Variants of a 91-residue minibinder against a DUF192 domain-containing protein

The most distinctive residue of this site is W53, a tryptophan on a loop of the target, a DUF192 domain-containing protein from Candidatus Colwellbacteria. Around it lie P51, I52, F55, M85 and I89, which make a largely apolar surface. A second apolar patch holds L21, P22, A25, M29 and F30. The site also includes the basic residues K24, K26, K45, R58 and K91. Structures and binding effects here are all computed, not measured, and experiments could disagree.

Target sequence: MKEIELYLKNRRLTVELADTLPRKAKGLMFRKKLESGKGMLFVFKKNQSIPIWMFGMRIPIDIIWINSAKEVVHIERDVEPCTSMHCPIMKSQTPSQYVLEVNAGLSNELGLTINELVSFNLI

Starting design: MSEEKLRFLLFGNAPNVNLNDYTEEEIDELIDVYKEVVEELFKEKGFITKEEARKLIKQLEKFKSDDEKEEKVIKFQKEYYIKHLKKYINQ

Predicted starting complex, target first:
Amino acid sequence: MKEIELYLKNRRLTVELADTLPRKAKGLMFRKKLESGKGMLFVFKKNQSIPIWMFGMRIPIDIIWINSAKEVVHIERDVEPCTSMHCPIMKSQTPSQYVLEVNAGLSNELGLTINELVSFNLI
Amino acid sequence: MSEEKLRFLLFGNAPNVNLNDYTEEEIDELIDVYKEVVEELFKEKGFITKEEARKLIKQLEKFKSDDEKEEKVIKFQKEYYIKHLKKYINQ
């Protein structure tokens, strides 16, 4: 699995890249655990509307939408896992090129807010 | 179920991607991942009721796309879901 380092404010994370179609399609579905300091970065080819459905998610997460300038544009905090067909779809009103998924609570712990820069390189 | 959720169900967490941006190998890999997703879902109790399953079969049978590449994927995914839904209903 391809991983990169990403800085969310002063916190260093090691994130899996969902940069291929099958990796994006599966995401973190059915994961029973996401270790501390870990996450997943979804990488899309352009700024666009990126809806996220909690179907198949078994752990609580924070979902962070990031635009092409690597700025946070939307945050869904403490999103509950979902075990039925009646799962919410989360969206940003502002176009995004990336979505970062991390353990629930991290965004609050860091005081993460809209317009913050996220540091990472996709080399 | 809304069209948006049906797209999620058929394509996973990539419902709005343009399949023309991907190789046939990536699309084949998507199909394999999707089989895993469907199998894992049907191991879990309570994600769908029999009445919801009957409704979902009808919605899946009607769902189409104007994109030829999407239709190839949708045809396979619909058949695979419907097979498992029918098996579940008859338990």

In the starting design, binder helix 1 covers the W53 region, helix 2 covers the L21 and F30 region, and loops fill the gaps. This design is the first reference. Each variant is compared with the current reference, and replaces it only if predicted to be better.

1. The first variant carries the mutations K5L and F8L. My guess is that the pair weakens predicted binding, and the reference stands. Both positions are on helix 1 of the binder. K5 lies against target W53 and I89, and its side chain H-bonds to the backbone of C87; L5 keeps the apolar contacts but cannot make that bond. F8 covers target P51, I52, W53 and I89, whereas L8 reaches only W53 and I89. A likely reason is the lost H-bond together with the smaller, non-aromatic side chain at position 8.

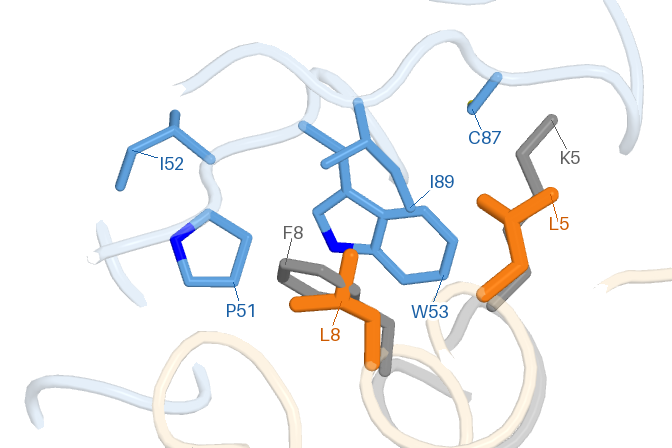
Close-up of K5L and F8L near target P51, I52, W53, C87 and I89, with old side chains in gray, new ones in orange and target residues in blue. Dashes in these pictures mark polar contacts in a single prediction; a bond that most other predictions lack is treated as absent in the text.

2. The next variant combines F8I on helix 1 with L30W on helix 2. With the reference as the baseline, it lowers predicted affinity for the target, so neither mutation is kept. I8 still touches target P51, W53 and I89 but loses I52. W30 spreads from L21 onto P22 and A25, a wider contact than L30 has. The gain at position 30 does not rescue the pair, perhaps because isoleucine lacks the aromatic ring of phenylalanine.

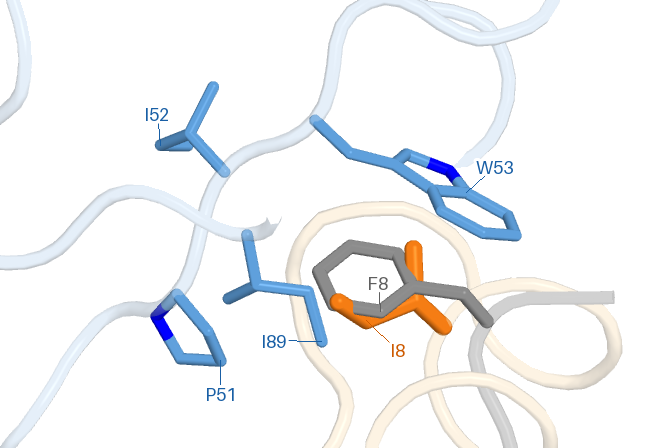
Close-up of F8I beside target P51, I52, W53 and I89.

3. This variant joins N16D, in a binder loop, to E52N, on helix 3. Now, when it comes to these two mutations, predicted binding to the target gets worse, and the reference is unchanged. N16 rests on target P51, a contact that D16 all but loses. E52 H-bonds to target H86, and N52 has no lasting contact. The likely cost is a charged group placed beside apolar P51, plus the missing H-bond, though the two effects cannot be separated.

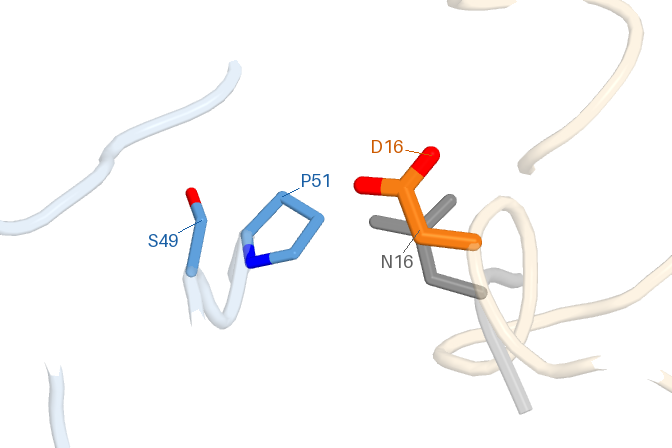
Close-up of N16D near target S49 and P51.

4. Here Y22W, in a loop, is paired with L30I, on helix 2. Applied to the reference, the pair disfavors binding in the prediction and is set aside. Y22 touches target L21 and K45, while W22 keeps only L21. I30 leaves L21 for P22 and A25. Elsewhere, binder V17 no longer meets target F44, and D21 no longer meets K45. These scattered losses are a plausible cause, but they cannot be assigned to one mutation or the other.

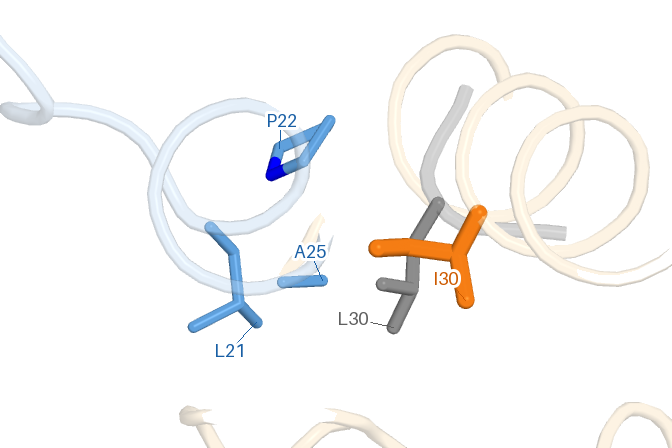
Close-up of L30I near target L21, P22 and A25.

5. The mutations are F8A, on helix 1, and Q77L, on helix 4. My guess is that this variant weakens predicted binding, and the reference holds. F8 covers four target residues, P51, I52, W53 and I89; A8 touches W53 alone. Position 77 has no lasting target contact with either side chain, so the clearest change at the interface centers on position 8. Alanine is probably too small to cover the surface that phenylalanine covers there.

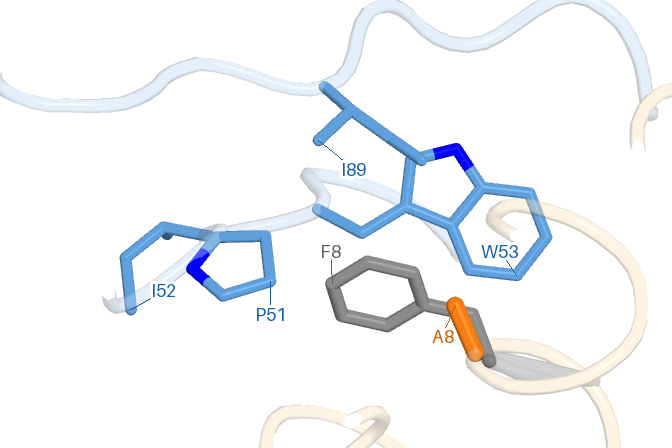
Close-up of F8A beside target P51, I52, W53 and I89.

6. This variant brings together E4I, on helix 1, and V37A, on helix 2. With the reference as the baseline, it reduces predicted affinity, and both mutations are dropped. E4 lies against target I89 and forms a salt bridge with K91. I4 keeps the I89 contact but has no charge to pair with the lysine. V37 touches target M29 and F30, and the smaller A37 only F30. Lost charge pairing and lost apolar surface both plausibly contribute.

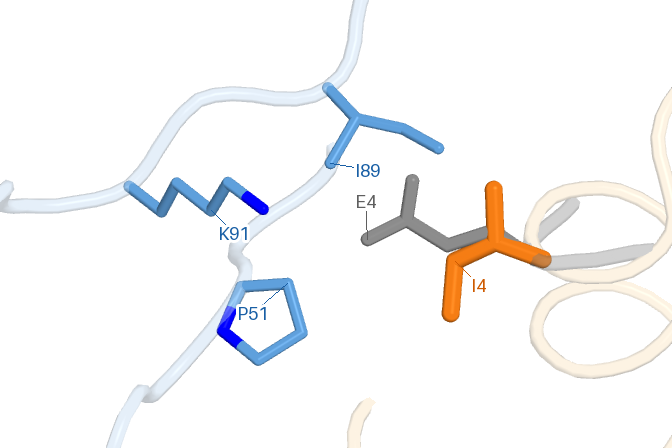
Close-up of E4I near target P51, I89 and K91.

7. Two conservative changes, V38I on helix 2 and Y81W on helix 4, make up this variant. Now, when it comes to this pair, predicted binding gets better, and both mutations enter the reference. The contacts do not say why. Position 38 has no lasting target contact before or after, and position 81 only grazes target F55 as either tyrosine or tryptophan. An effect within the binder itself is possible, but the interface offers no evidence for it.

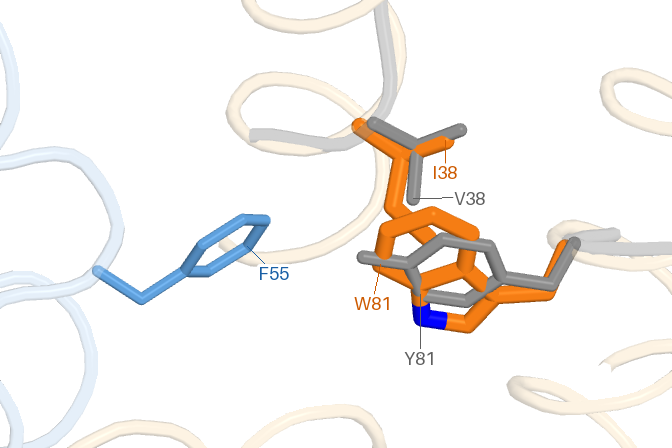
Close-up of V38I and Y81W, with target F55.

8. This variant tests K5F, on helix 1, with F76Y, on helix 4. Applied to the reference, the pair is predicted to be binding-neutral, and it is not carried forward. K5 gives up its side-chain H-bond to the backbone of target C87, but F5 touches M85 as well as W53 and I89. Position 76 has no lasting target contact either way. The added apolar contact may roughly offset the lost polar one.

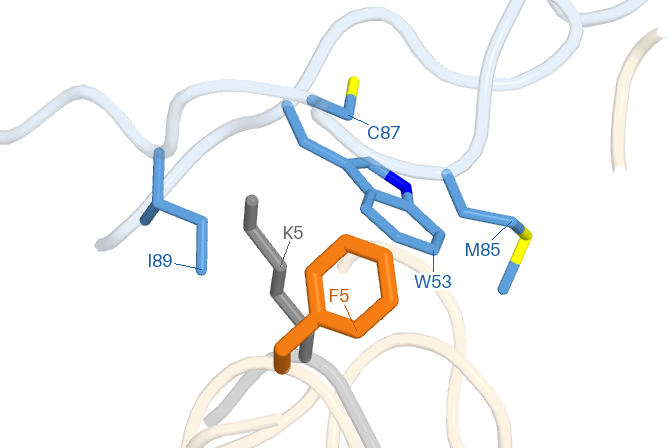
Close-up of K5F near target W53, M85, C87 and I89.

9. Y22W, in a loop, now appears with E40F, on helix 2. My guess is that this variant weakens predicted binding, leaving the reference as it is. W22 keeps the tyrosine's contacts with target L21 and K45 and adds T20. F40, like E40, lies against target F30. Contacts are therefore kept or extended, and they do not explain the decline. One possibility is that removing the negative charge of E40 matters on a site with so many basic residues.

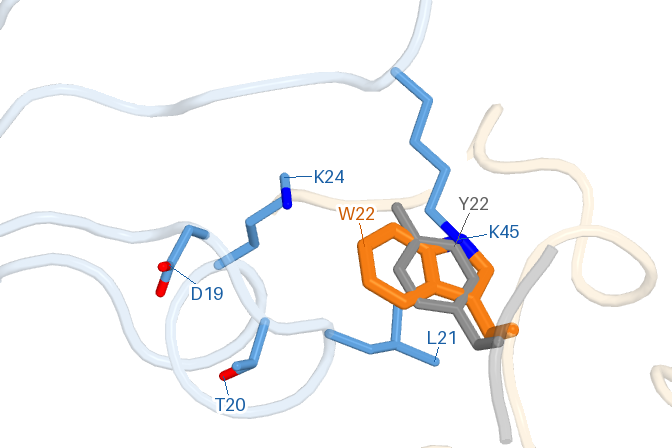
Close-up of Y22W near target D19, T20, L21, K24 and K45.

10. The mutations are K5F, on helix 1, and P15A, in the loop that follows. With the reference as the baseline, the pair raises predicted affinity for the target, and both mutations join the reference. F5 gives up the H-bond to the C87 backbone and the I89 contact, but touches target W53 and M85. P15 only grazes target P51, and A15 has no lasting contact. Nearby, the side chain of N13 now H-bonds to the W53 backbone. An aromatic residue suits this apolar surface, but the gain belongs to the pair.

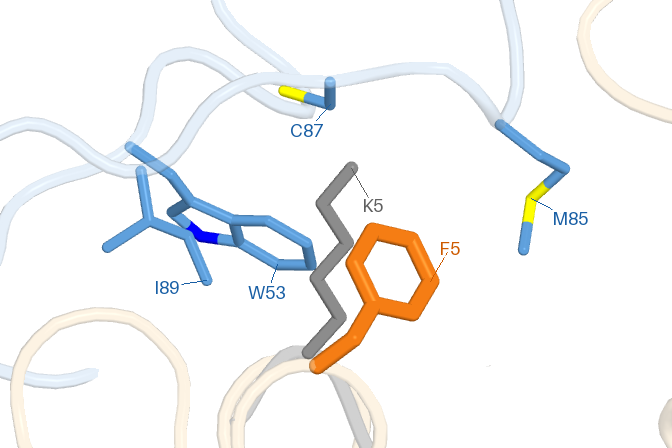
Close-up of K5F near target W53, M85, C87 and I89.

11. This variant changes M1F, at the start of the chain, and E44W, in a loop. Now, when it comes to these mutations, predicted binding stays about where it was, and the reference is kept. F1 touches target M85 just as M1 does. E44 forms a salt bridge with target R58, while W44 lies against the same arginine. An aromatic ring can interact favorably with a positive charge, which may make up for the lost salt bridge.

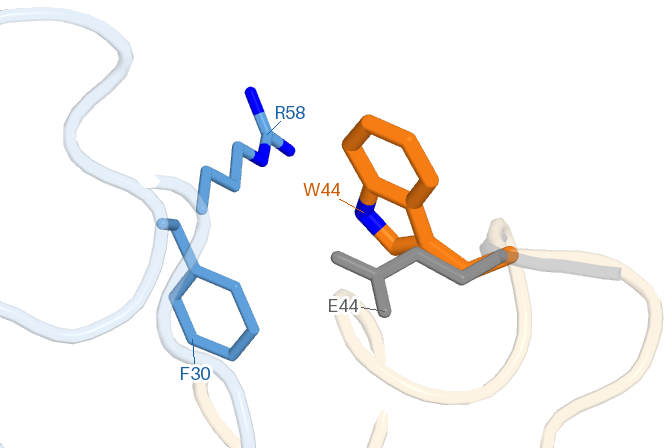
Close-up of E44W near target F30 and R58.

12. F8V and F11I, both on helix 1, are combined here. Applied to the reference, they strongly disfavor binding in the prediction, and neither is retained. V8 keeps target W53 and I89 but loses P51 and I52. Position 11 only skims A25 with either side chain. The loss also spreads: N13 leaves I52, A14 leaves A25, and L19 leaves L21. Two aromatic residues become smaller aliphatic ones, which probably leaves the site less well covered.

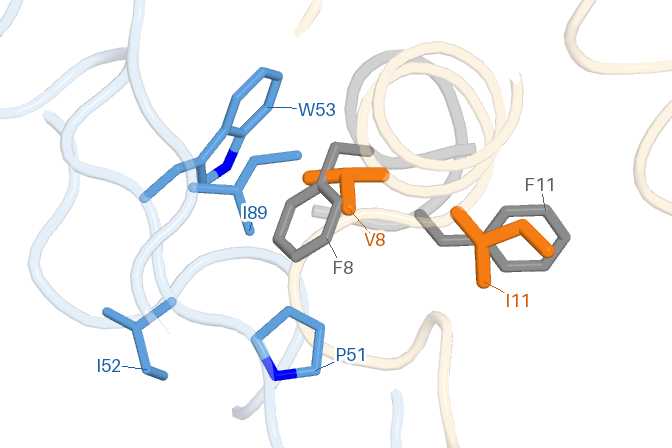
Close-up of F8V and F11I, with target P51, I52, W53 and I89.

13. This variant swaps similar side chains on helix 1, L9I and F11L. My guess is that it weakens predicted binding, so the reference remains. I9 touches the same target residues as L9, W53 and M85, and position 11 still only skims A25. The differences lie nearby: F8 and N13 lose I52, while N16 gains F44, I50 and an H-bond to the P51 backbone. The contacts move in both directions and do not settle the cause.

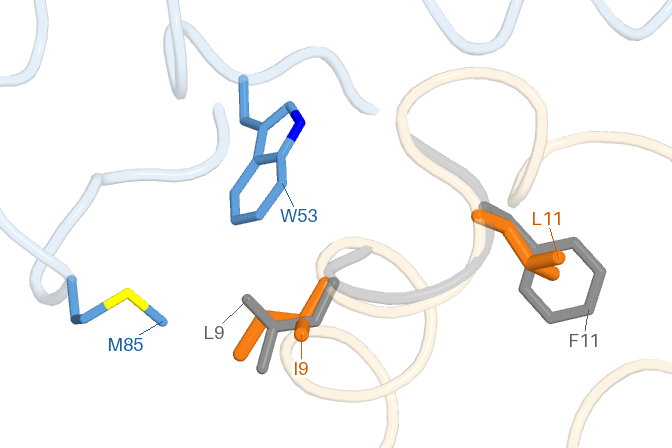
Close-up of L9I and F11L, with target W53 and M85.

14. F11M, on helix 1, comes with E40F, on helix 2. With the reference as the baseline, the pair lowers predicted affinity by a large margin and is rejected. In this reference, E40 touches target F30 and forms a salt bridge with R58. F40 lies against both residues but cannot form the salt bridge. M11 loses even the slight contact with A25, and N13 gives up its H-bond to the W53 backbone. The missing negative charge is a likely part of the cost.

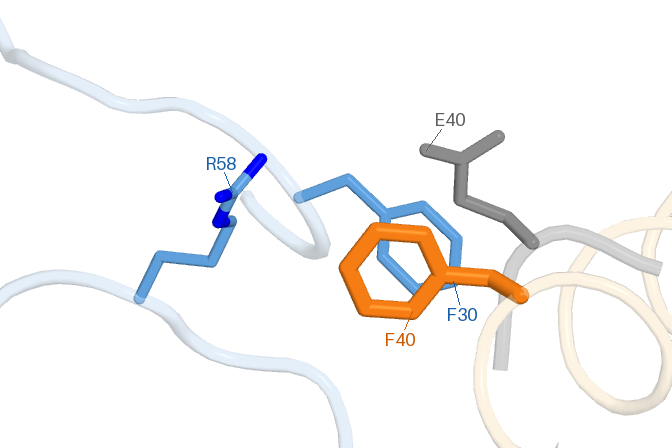
Close-up of E40F near target F30 and R58.

15. The mutations are L9A, on helix 1, and F47Y, in a loop. Now, when it comes to this variant, predicted binding gets worse, and the reference does not change. L9 rests on target W53 and M85; A9 hardly reaches W53 and misses M85. Y47 keeps F55 and the backbone-to-backbone H-bond with M85, but its side chain trades M85 for S84. Lost apolar surface is the probable reason, mostly visible at position 9.

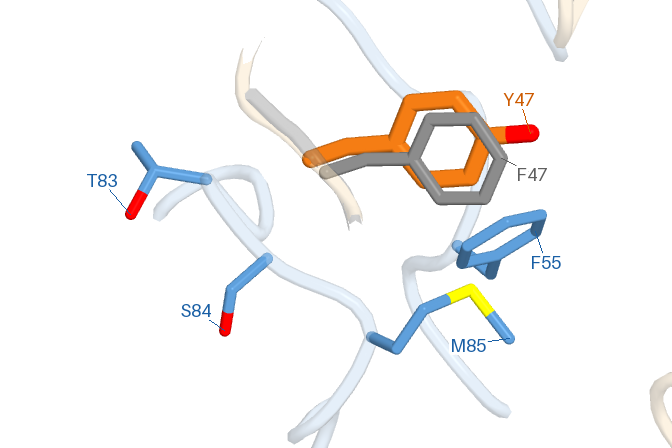
Close-up of F47Y near target F55, T83, S84 and M85.

16. V17I, in a loop, is joined with L30A, on helix 2. Applied to the reference, the pair is predicted to disfavor binding strongly, and it goes no further. I17 keeps target F44 and adds L21 and K24. A30 still touches L21 and also P22, but with a much smaller side chain. N13 loses I52, and A14 loses K24 and A25. Reduced apolar surface at position 30 may contribute, though the contacts do not fully account for so large a drop.

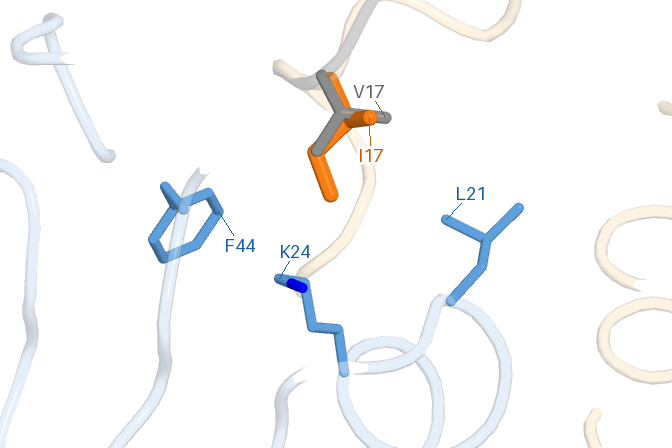
Close-up of V17I near target L21, K24 and F44.

17. This variant holds F8Y, on helix 1, and E26D, on helix 2. My guess is that it leaves predicted binding about unchanged, and the reference stays in place. Y8 loses target I52 but keeps P51, W53 and I89, and its side chain H-bonds to the P51 backbone. D26 makes firmer contact with T20 and L21 than E26 does, including a side-chain H-bond to the L21 backbone. Tyrosine keeps the aromatic ring, which probably helps explain why the change is tolerated.

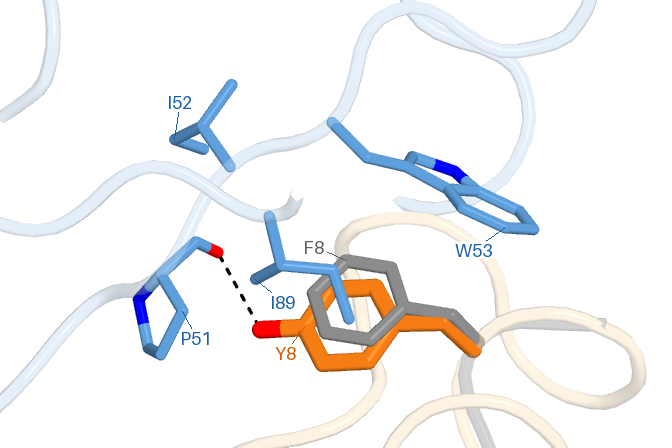
Close-up of F8Y beside target P51, I52, W53 and I89.

18. F8P, on helix 1, is tested with E36Q, on helix 2. With the reference as the baseline, this variant lowers predicted affinity and is not adopted. P8 touches target W53 and I89 but not P51 or I52. E4, on the same helix, loses both I89 and its salt bridge with K91. Q36 loses a marginal contact with K26. Proline tends to disrupt helices, which would fit the losses at both positions 4 and 8.

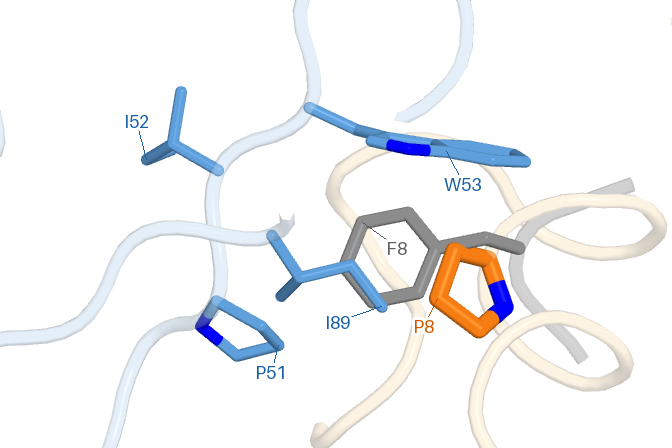
Close-up of F8P beside target P51, I52, W53 and I89.

19. The mutations are L41V, on helix 2, and F47M, in a loop. Now, when it comes to this pair, predicted binding gets worse, and the reference is retained. L41 touches target F30 and F55, and the shorter V41 only F55. M47 keeps F55 and the backbone-to-backbone H-bond with M85, but its side chain no longer covers M85. A new salt bridge between binder E36 and target K26 does not compensate. Less apolar coverage is the likely reason.

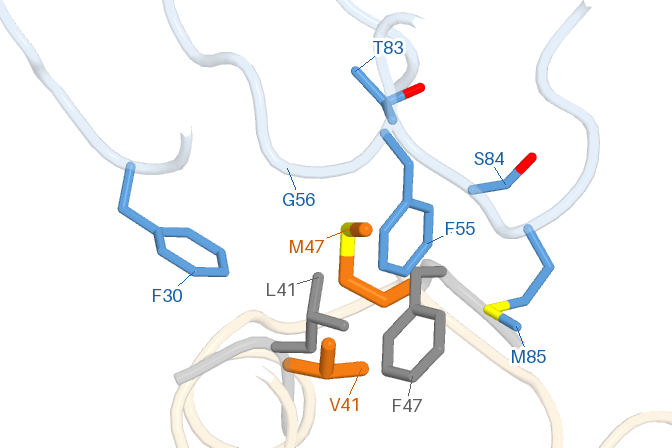
Close-up of L41V and F47M near target F30, F55, G56, T83, S84 and M85.

The best design overall is the reference set by variant 10. It carries K5F, P15A, V38I and Y81W, and is predicted to bind far better than the starting design.

Final design: MSEEFLRFLLFGNAANVNLNDYTEEEIDELIDVYKEVIEELFKEKGFITKEEARKLIKQLEKFKSDDEKEEKVIKFQKEYWIKHLKKYINQ

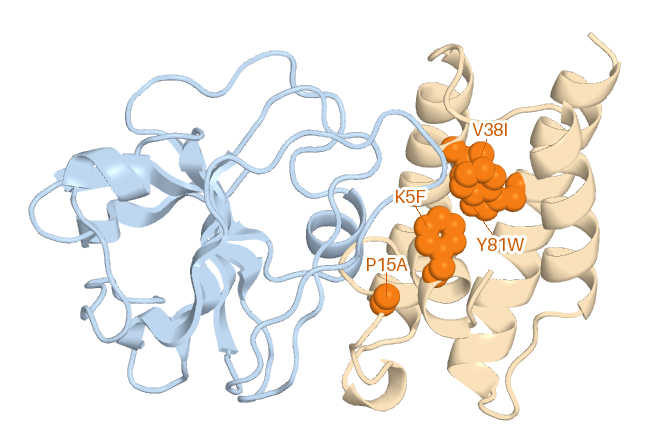
The whole final complex, with the target in pale blue, the binder in pale orange and the side chains that differ from the start as orange spheres.

What this target wants from a binder, as the predictions have it, is first an aromatic residue at position 8, over P51, I52, W53 and I89. Leucine, isoleucine, alanine, valine and proline all come out worse there, each with a partner mutation, while tyrosine holds about level. Position 5 accepts phenylalanine against W53 and M85, although a benefit appears only alongside P15A. Leucine is favored at position 9, where isoleucine and alanine both sit in weaker variants.

Over the second patch, the predictions favor leucine at positions 30 and 41 and valine at 37, with phenylalanine at 47 beside F55 and M85. Tyrosine seems preferable to tryptophan at position 22, near L21 and K45. For the basic residues, they favor glutamate at position 4, facing K91, and at position 40, facing R58; position 44 seems to tolerate tryptophan in its place. N16 is probably better left uncharged. What to avoid is shrinking the apolar side chains that cover the target, putting proline at position 8, or removing the acids at positions 4 and 40. These lessons come from paired mutations, so they are leanings rather than isolated effects, and the gain from V38I with Y81W remains unexplained by contacts.